Side-chain swaps in a minibinder against a Pedobacter response regulator

The target was a response regulator transcription factor from Pedobacter, possibly just one domain of the protein.

Target sequence: MSEEYSTASRQPITIGYAEDDYVQLKAIVEILEENGFVVAFAVRDGAQLLRVAEQSPKQPDIYITDLKMPGLDGIHAASKIISRWPESKVMILTGETEKCYVDAAKHAGAVAYLNKPVSDKKLNLAIREVYETGKTSIGLINV

Starting minibinder, 66 residues: QRRRFSEEQLDRLLRRLIRLRQRGADDEDMTDEVFERKVRRFLKAQGFDDDQIEEILRQFRRFFRR

Predicted structure:
Amino acid sequence: MSEEYSTASRQPITIGYAEDDYVQLKAIVEILEENGFVVAFAVRDGAQLLRVAEQSPKQPDIYITDLKMPGLDGIHAASKIISRWPESKVMILTGETEKCYVDAAKHAGAVAYLNKPVSDKKLNLAIREVYETGKTSIGLINV
Amino acid sequence: QRRRFSEEQLDRLLRRLIRLRQRGADDEDMTDEVFERKVRRFLKAQGFDDDQIEEILRQFRRFFRR
Repeated sequence: MSEEYSTASRQPITIGYAEDDYVQLKAIVEILEENGFVVAFAVRDGAQLLRVAEQSPKQPDIYITDLKMPGLDGIHAASKIISRWPESKVMILTGETEKCYVDAAKHAGAVAYLNKPVSDKKLNLAIREVYETGKTSIGLINV
Repeated sequence: QRRRFSEEQLDRLLRRLIRLRQRGADDEDMTDEVFERKVRRFLKAQGFDDDQIEEILRQFRRFFRR
């Protein structure tokens, strides 16, 4: 795999991000912005993710969501997003590695399942692969 | 002398620890145990006592939820 994707990206990739822990939310937003992504919105639960998505005039290119969040979890949020907007790309970012969660995320239609901690380089590459192709070699869904 | 943190200083420390853990994420020798041992050594050198260090690490572990 090439170490670099195209240097000629003319429009930044837009991200909708959900994470209930404020410190981690800020850390990941910083990483995303440092890598040239635009965080269209960052919210602290799955229900907020859906509400802001429904209120937005344009869907982000990619959703990234934590799995375990109060109320609506990331797998159910992914399912609802993809049901409403079938072209959406949803990535799960979580500490959970059990096969049942990976399988559930696949069935909800998530295109990536990344295990924390994930390096800045792998997160960046996964996002760009999903944007370009709709899938990624990084994480647990491509096994 | 016991070192103290404001909430803002603690949040900044935790953010830095998250970023450091992510930098080492591709290093197969950088397990959670190895990382936490290094963090303990660093925080002790900075003047934190054992109770403070364990509380910082407890909060840090939350970011990688199980």

The site on the target included a helical face running from V23 to E34, the loop residues D20 and D21, the stretch from K116 to K122, and a patch around T94 and G95. All structures and binding outcomes were computed, and none was checked by experiment. Each candidate was made from, and compared with, the best design so far.

(1) Q22D changed a glutamine in binder helix 1 that hydrogen-bonded to target D120 and the backbone of V118. The swap probably impaired binding, according to the prediction, and was dropped. The variant could not be placed reliably on the target. A negative charge near target D120 may have been unfavorable.

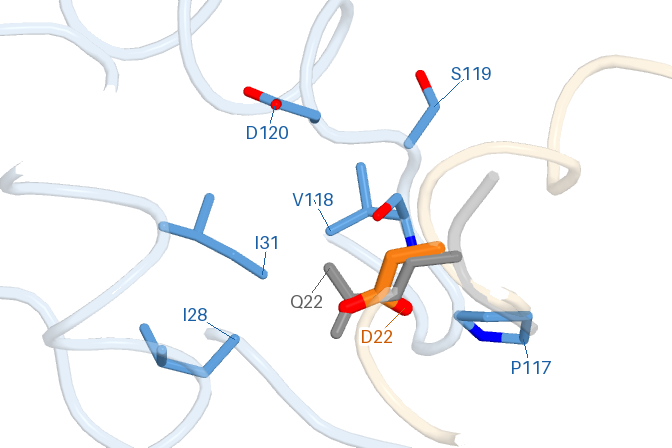
Q22D near target I31, V118 and D120, with the old side chain gray, the new one orange and target residues blue. The close-ups each come from a single predicted structure, whose polar contacts are dashed; a bond that most other predictions lack is treated as absent in the text.

(2) R66Y replaced the binder's C-terminal arginine, which only grazed target K68, G95 and E96. Relative to the starting design, the swap was predicted to disfavor complex formation and was discarded. No dependable pose emerged. Such light contacts explained little, although a positive charge may have suited the acidic residues nearby.

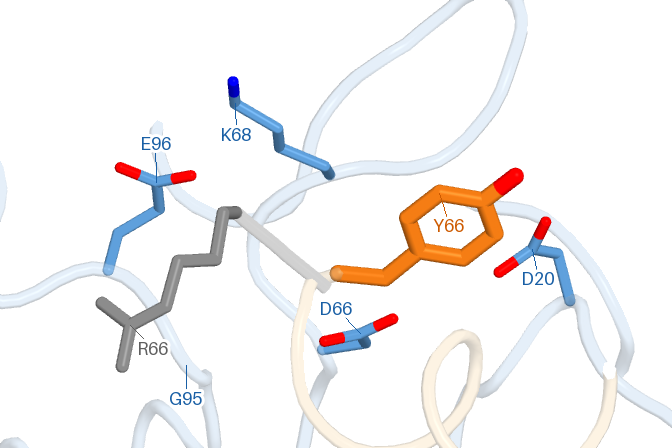
R66Y laid onto the earlier design's pose, near target D20, K68, G95 and E96.

(3) Q22I changed the binder glutamine that hydrogen-bonded to target V118 and D120. With this swap, the model made the binder a far tighter partner, and the candidate became the best design so far. I22 lay against target I31, S119 and D120, while target V23 gained contact with binder I18 and lost it with binder D11. Nonpolar packing beside I31 was apparently worth more than the glutamine's hydrogen bonds.

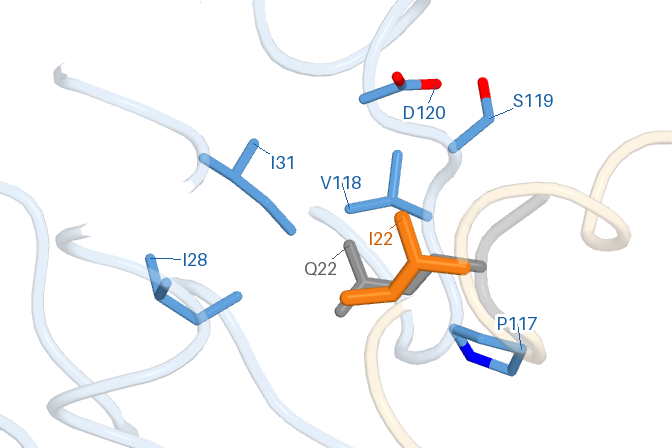
Q22I among target I28, I31, V118, S119 and D120.

(4) D11W, I18V and R66Y were combined. Binder D11 had brushed target V23, and binder I18 had rested on V23, Q24 and A27. In this pose binder R66 had formed a salt bridge with target D20 and backbone hydrogen bonds to G95 and K116. The variant was predicted to associate less readily and was set aside. W11 reached target Y22 and V23, but V18 retained only A27, and Y66 made just glancing contacts. The losses at 18 and 66 could each have contributed.

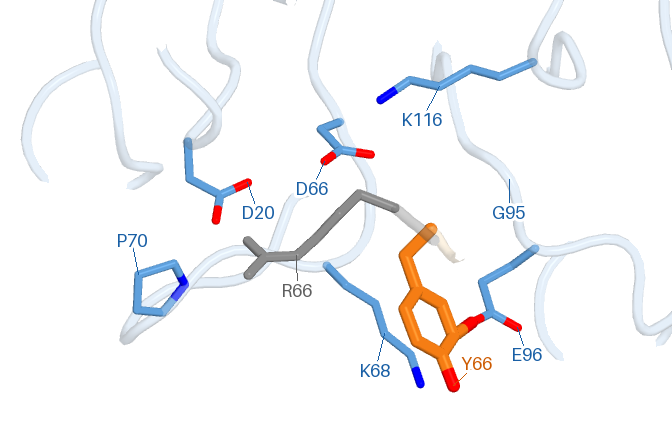
R66Y near target D20, D66, G95, E96 and K116.

(5) F63Q altered a phenylalanine in binder helix 3 that leaned on target Q24. In the model, the variant engaged the target less strongly, and it was not kept. Q63 hydrogen-bonded to target D21 instead, which apparently did not make up for the lost ring packing.

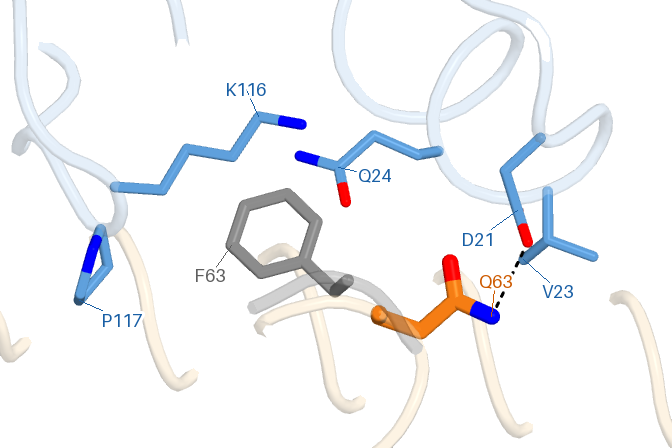
F63Q beside target D21, V23 and Q24.

(6) R15K and R65A were introduced together. Binder R15 had lain across target K26 and A27 and formed a salt bridge with E30, with its charge close to that of K26. Binder R65 had only skimmed target E96. The pair probably improved binding, as modelled, and both swaps were carried forward. K15 kept the salt bridge and also packed against E30, A65 stayed peripheral, and binder D11 regained target V23. Less repulsion from K26 was a possible reason, but neither swap was tested alone.

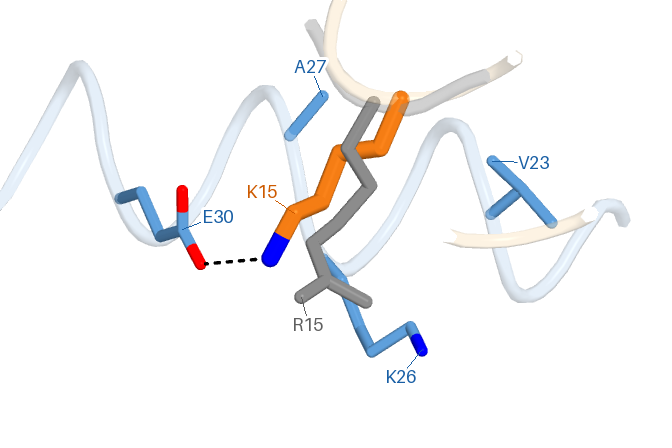
R15K beside target V23, K26, A27 and E30.

(7) A25Y and F63M came next. Binder A25, in the loop after helix 1, had nestled against target P117, V118 and S119. Binder F63 had covered target D21, V23 and Q24, with a backbone hydrogen bond to Q24. Relative to the best design so far, the pair seemed in the model to disfavor complex formation and was rejected. M63 kept most of those contacts, but Y25 hardly reached S119. Binder D26 lost its hold on target S119 and K122, although binder R23 gained a salt bridge to D120. The bulky tyrosine may have displaced the loop.

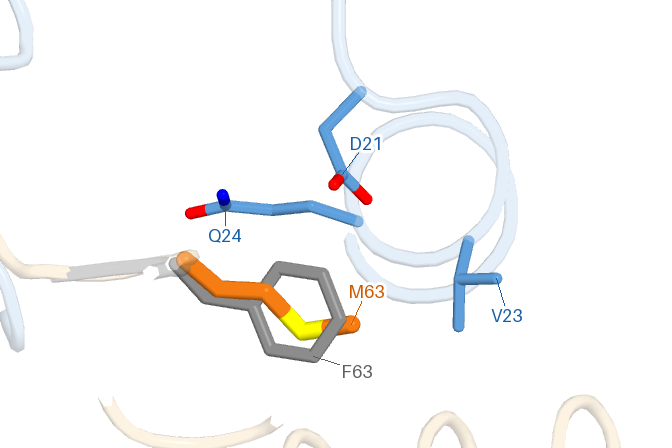
F63M beside target D21, V23 and Q24.

(8) E8D shortened a residue in binder helix 1 that had no lasting contact with the target. With this swap the binder was expected to be an essentially unchanged partner, and E8 was retained. D8 also stayed clear of the target and carried the same charge, consistent with the neutral result.

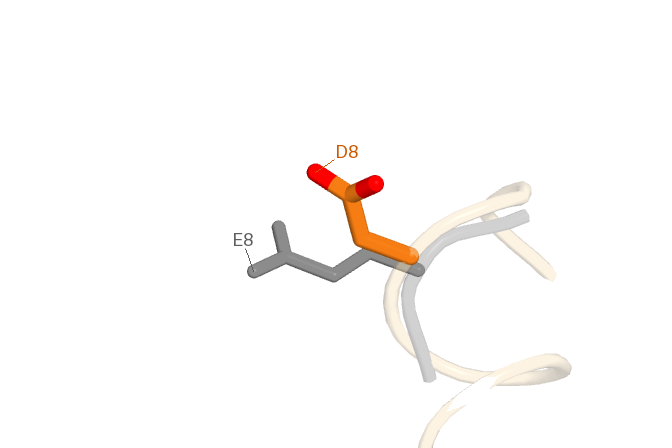
E8D, with no target residue close enough to draw.

(9) E7R, G24L and E28P changed binder positions in helix 1 and the following loop, none of which touched the target consistently. The variant was predicted to associate more readily, and all three swaps were adopted. The new residues also lay off the interface, and the only added contact was between binder R19 and target A27. The contacts did not account for the gain. A steadier helix and loop, or the more positive net charge, may have helped.

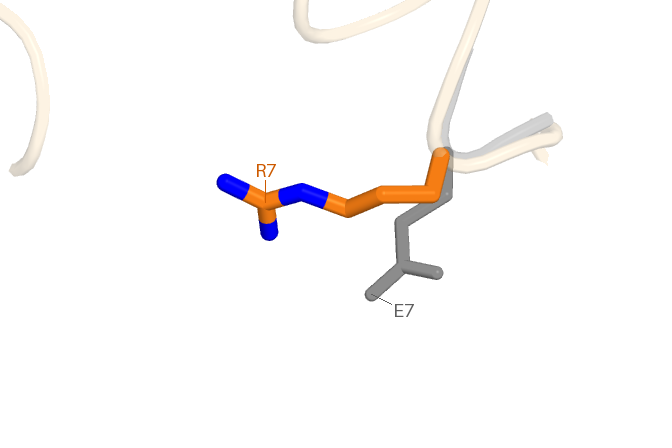
E7R, with no target residue near enough to show.

(10) I18Y was paired with R66E. Binder I18 had sat against target V23, Q24 and A27, and binder R66 had made backbone hydrogen bonds with T94 and G95. The modelled variant engaged the target far less strongly and was dropped. Y18 gave up V23 and reached I28, while E66 lost the hydrogen bonds and rested against K68. Either the larger side chain at 18 or the charge reversal near the target's acidic residues could have been responsible.

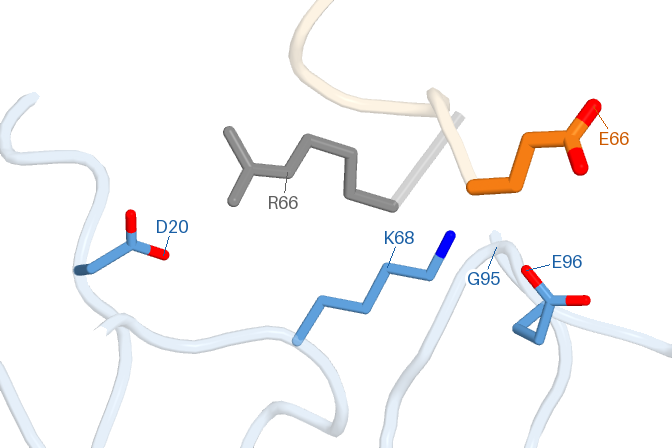
R66E near target D20, K68, G95 and E96.

(11) D26N and F63R were made together. Binder D26 had hydrogen-bonded to target S119 and formed a salt bridge with K122, and binder F63 had contacted target D21, V23 and Q24. The prediction was that the pair probably impaired binding, so neither swap was kept. N26 held S119 but lost K122. R63 gained a salt bridge to D21 but no longer packed against Q24. The new charge pair apparently did not offset these losses.

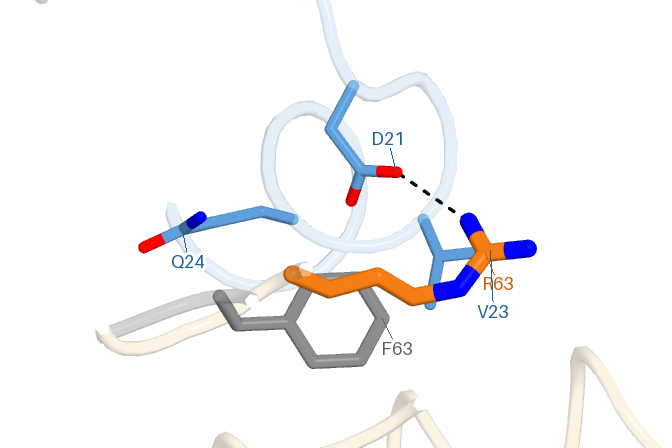
F63R beside target D21, V23 and Q24.

(12) Q46M, F60L and F64M altered binder helices 2 and 3. Of the old residues, only F64 had steadily met the target, at K116 and P117. Relative to the best design so far, the set was computed to disfavor complex formation strongly and was discarded. M64 only grazed K116, and M46 and L60 remained off the interface. Binder F63 picked up target P117 and binder L14 picked up V23. Loss of the ring at 64 was a plausible cause, though F60L might also have disturbed the binder's fold.

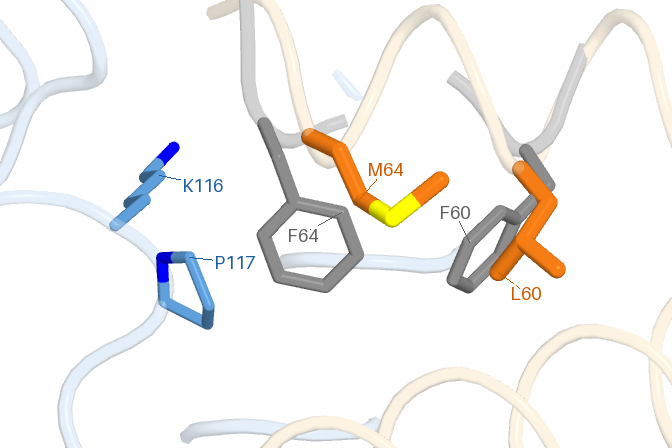
F64M and F60L, with target K116 and P117.

(13) K15W and A25H were combined. Binder K15 had lain along target K26, A27 and E30, forming a salt bridge with E30, and binder A25 had fitted against P117 and S119. These swaps were predicted to make the binder a far looser partner and were not adopted. No trustworthy pose was obtained. Removing the salt bridge or crowding the loop could each explain the result.

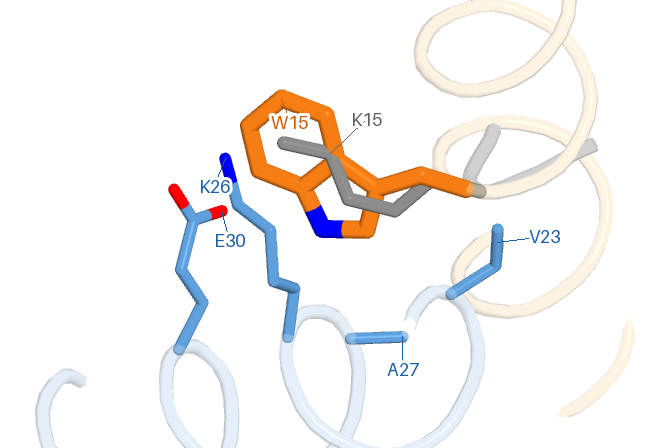
K15W near target V23, K26, A27 and E30.

(14) D11V and R66I replaced a binder aspartate that touched target V23 and the terminal arginine that made backbone hydrogen bonds with T94 and G95. The variant was predicted to associate far less readily and was set aside. Its position on the target was uncertain, leaving no contacts to interpret. The result fitted the earlier losses when R66 was replaced, but D11V may have shared the blame.

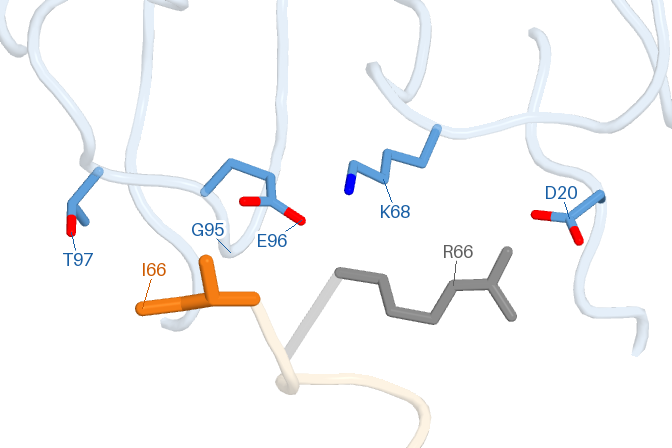
R66I near target D20, K68, G95, E96 and T97.

(15) I22V, F63L and F64A each shrank a nonpolar binder side chain. I22 had contacted target I31, S119 and D120, F63 had met D21, V23 and Q24, and F64 had met K116 and P117. In the model the variant engaged the target far less strongly, and it was rejected. V22 kept the same partners, whereas L63 lost Q24 and A64 hardly reached the target. This pointed to the phenylalanines as the likelier cause, without proving it.

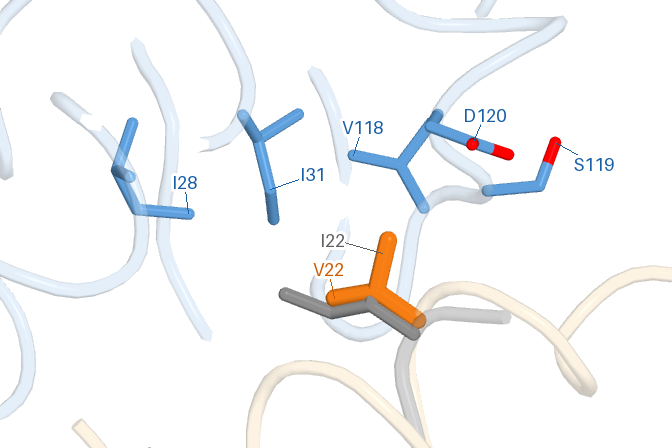
I22V among target I28, I31, V118, S119 and D120.

(16) R66W alone replaced the binder arginine that made backbone hydrogen bonds with target T94 and G95. By the prediction, it probably impaired binding, and it was dropped. W66 held no persistent contact with the target. Although the lost bonds involved backbone atoms, the arginine side chain may have helped keep the terminus in place.

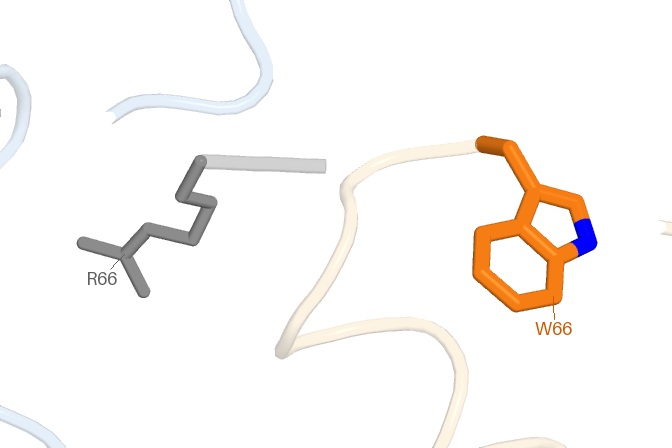
R66W, with the old binder laid onto the new pose and no target residue close enough to draw.

(17) R21Y was combined with F64L. Binder R21 had rested on target P117, and binder F64 on K116 and P117. Relative to the best design so far, the pair seemed to disfavor the modelled complex greatly and was not kept. Y21 preserved the proline contact, but L64 fell away from the target. The missing ring at 64 was again the likelier explanation, since aromatic rings pack well against proline.

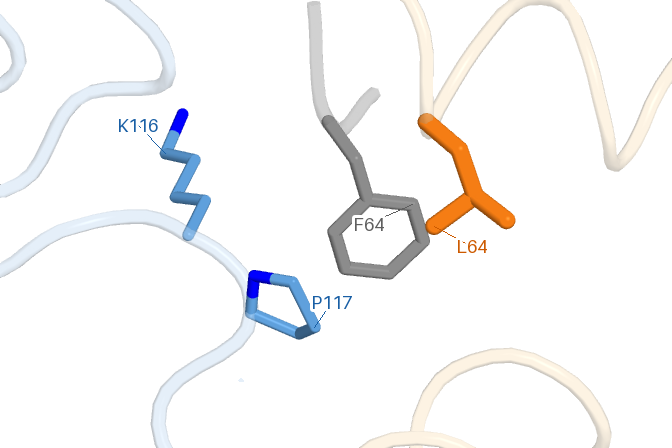
F64L near target K116 and P117.

(18) T31G removed the side chain of a binder loop residue that lay off the interface. The binder was expected to remain about as tight a partner, and T31 was left in place. G31 made no regular contact either, suggesting that this position mattered little.

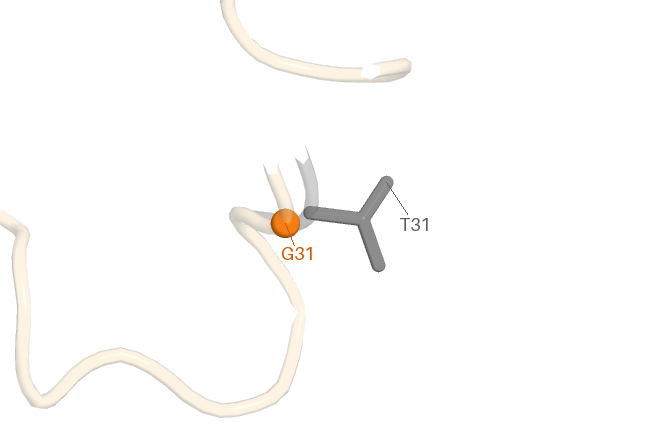
T31G, with no target residue within drawing range.

The best design overall was candidate 9, which carried E7R, R15K, Q22I, G24L, E28P and R65A. It was predicted to bind far better than the starting design, and its interface was modelled with confidence.

Final sequence: QRRRFSREQLDRLLKRLIRLRIRLADDPDMTDEVFERKVRRFLKAQGFDDDQIEEILRQFRRFFAR

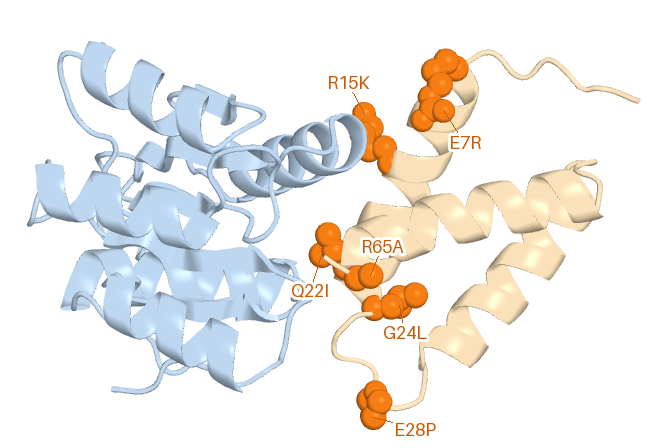
The final complex, with the target pale blue, the binder pale orange and the side chains that differ from the start as orange spheres.

The predictions favored a nonpolar center with complementary charges around it. The clearest preference was for isoleucine at binder position 22, beside target I31, over glutamine or aspartate. The best design also placed I18 against target V23, Q24 and A27, F63 against Q24 and its neighbors, and F64 against K116 and P117. Every candidate that replaced one of these three fared worse, although only position 63 was changed alone.

Around that center, the favored binder had positive residues at 15 and 19 facing target E30 and E34, a small residue at 25 against P117 and S119, and an aspartate at 26 paired with K122. Support for these came only from combined swaps or from contacts. Arginine at 66, near target T94 and G95, outperformed both aromatic residues tested there alone. The predictions argued against a negative charge at 22 and, less directly, against bulk at 25, loss of either ring at 63 and 64, and removal of the salt bridges at the edge of the site.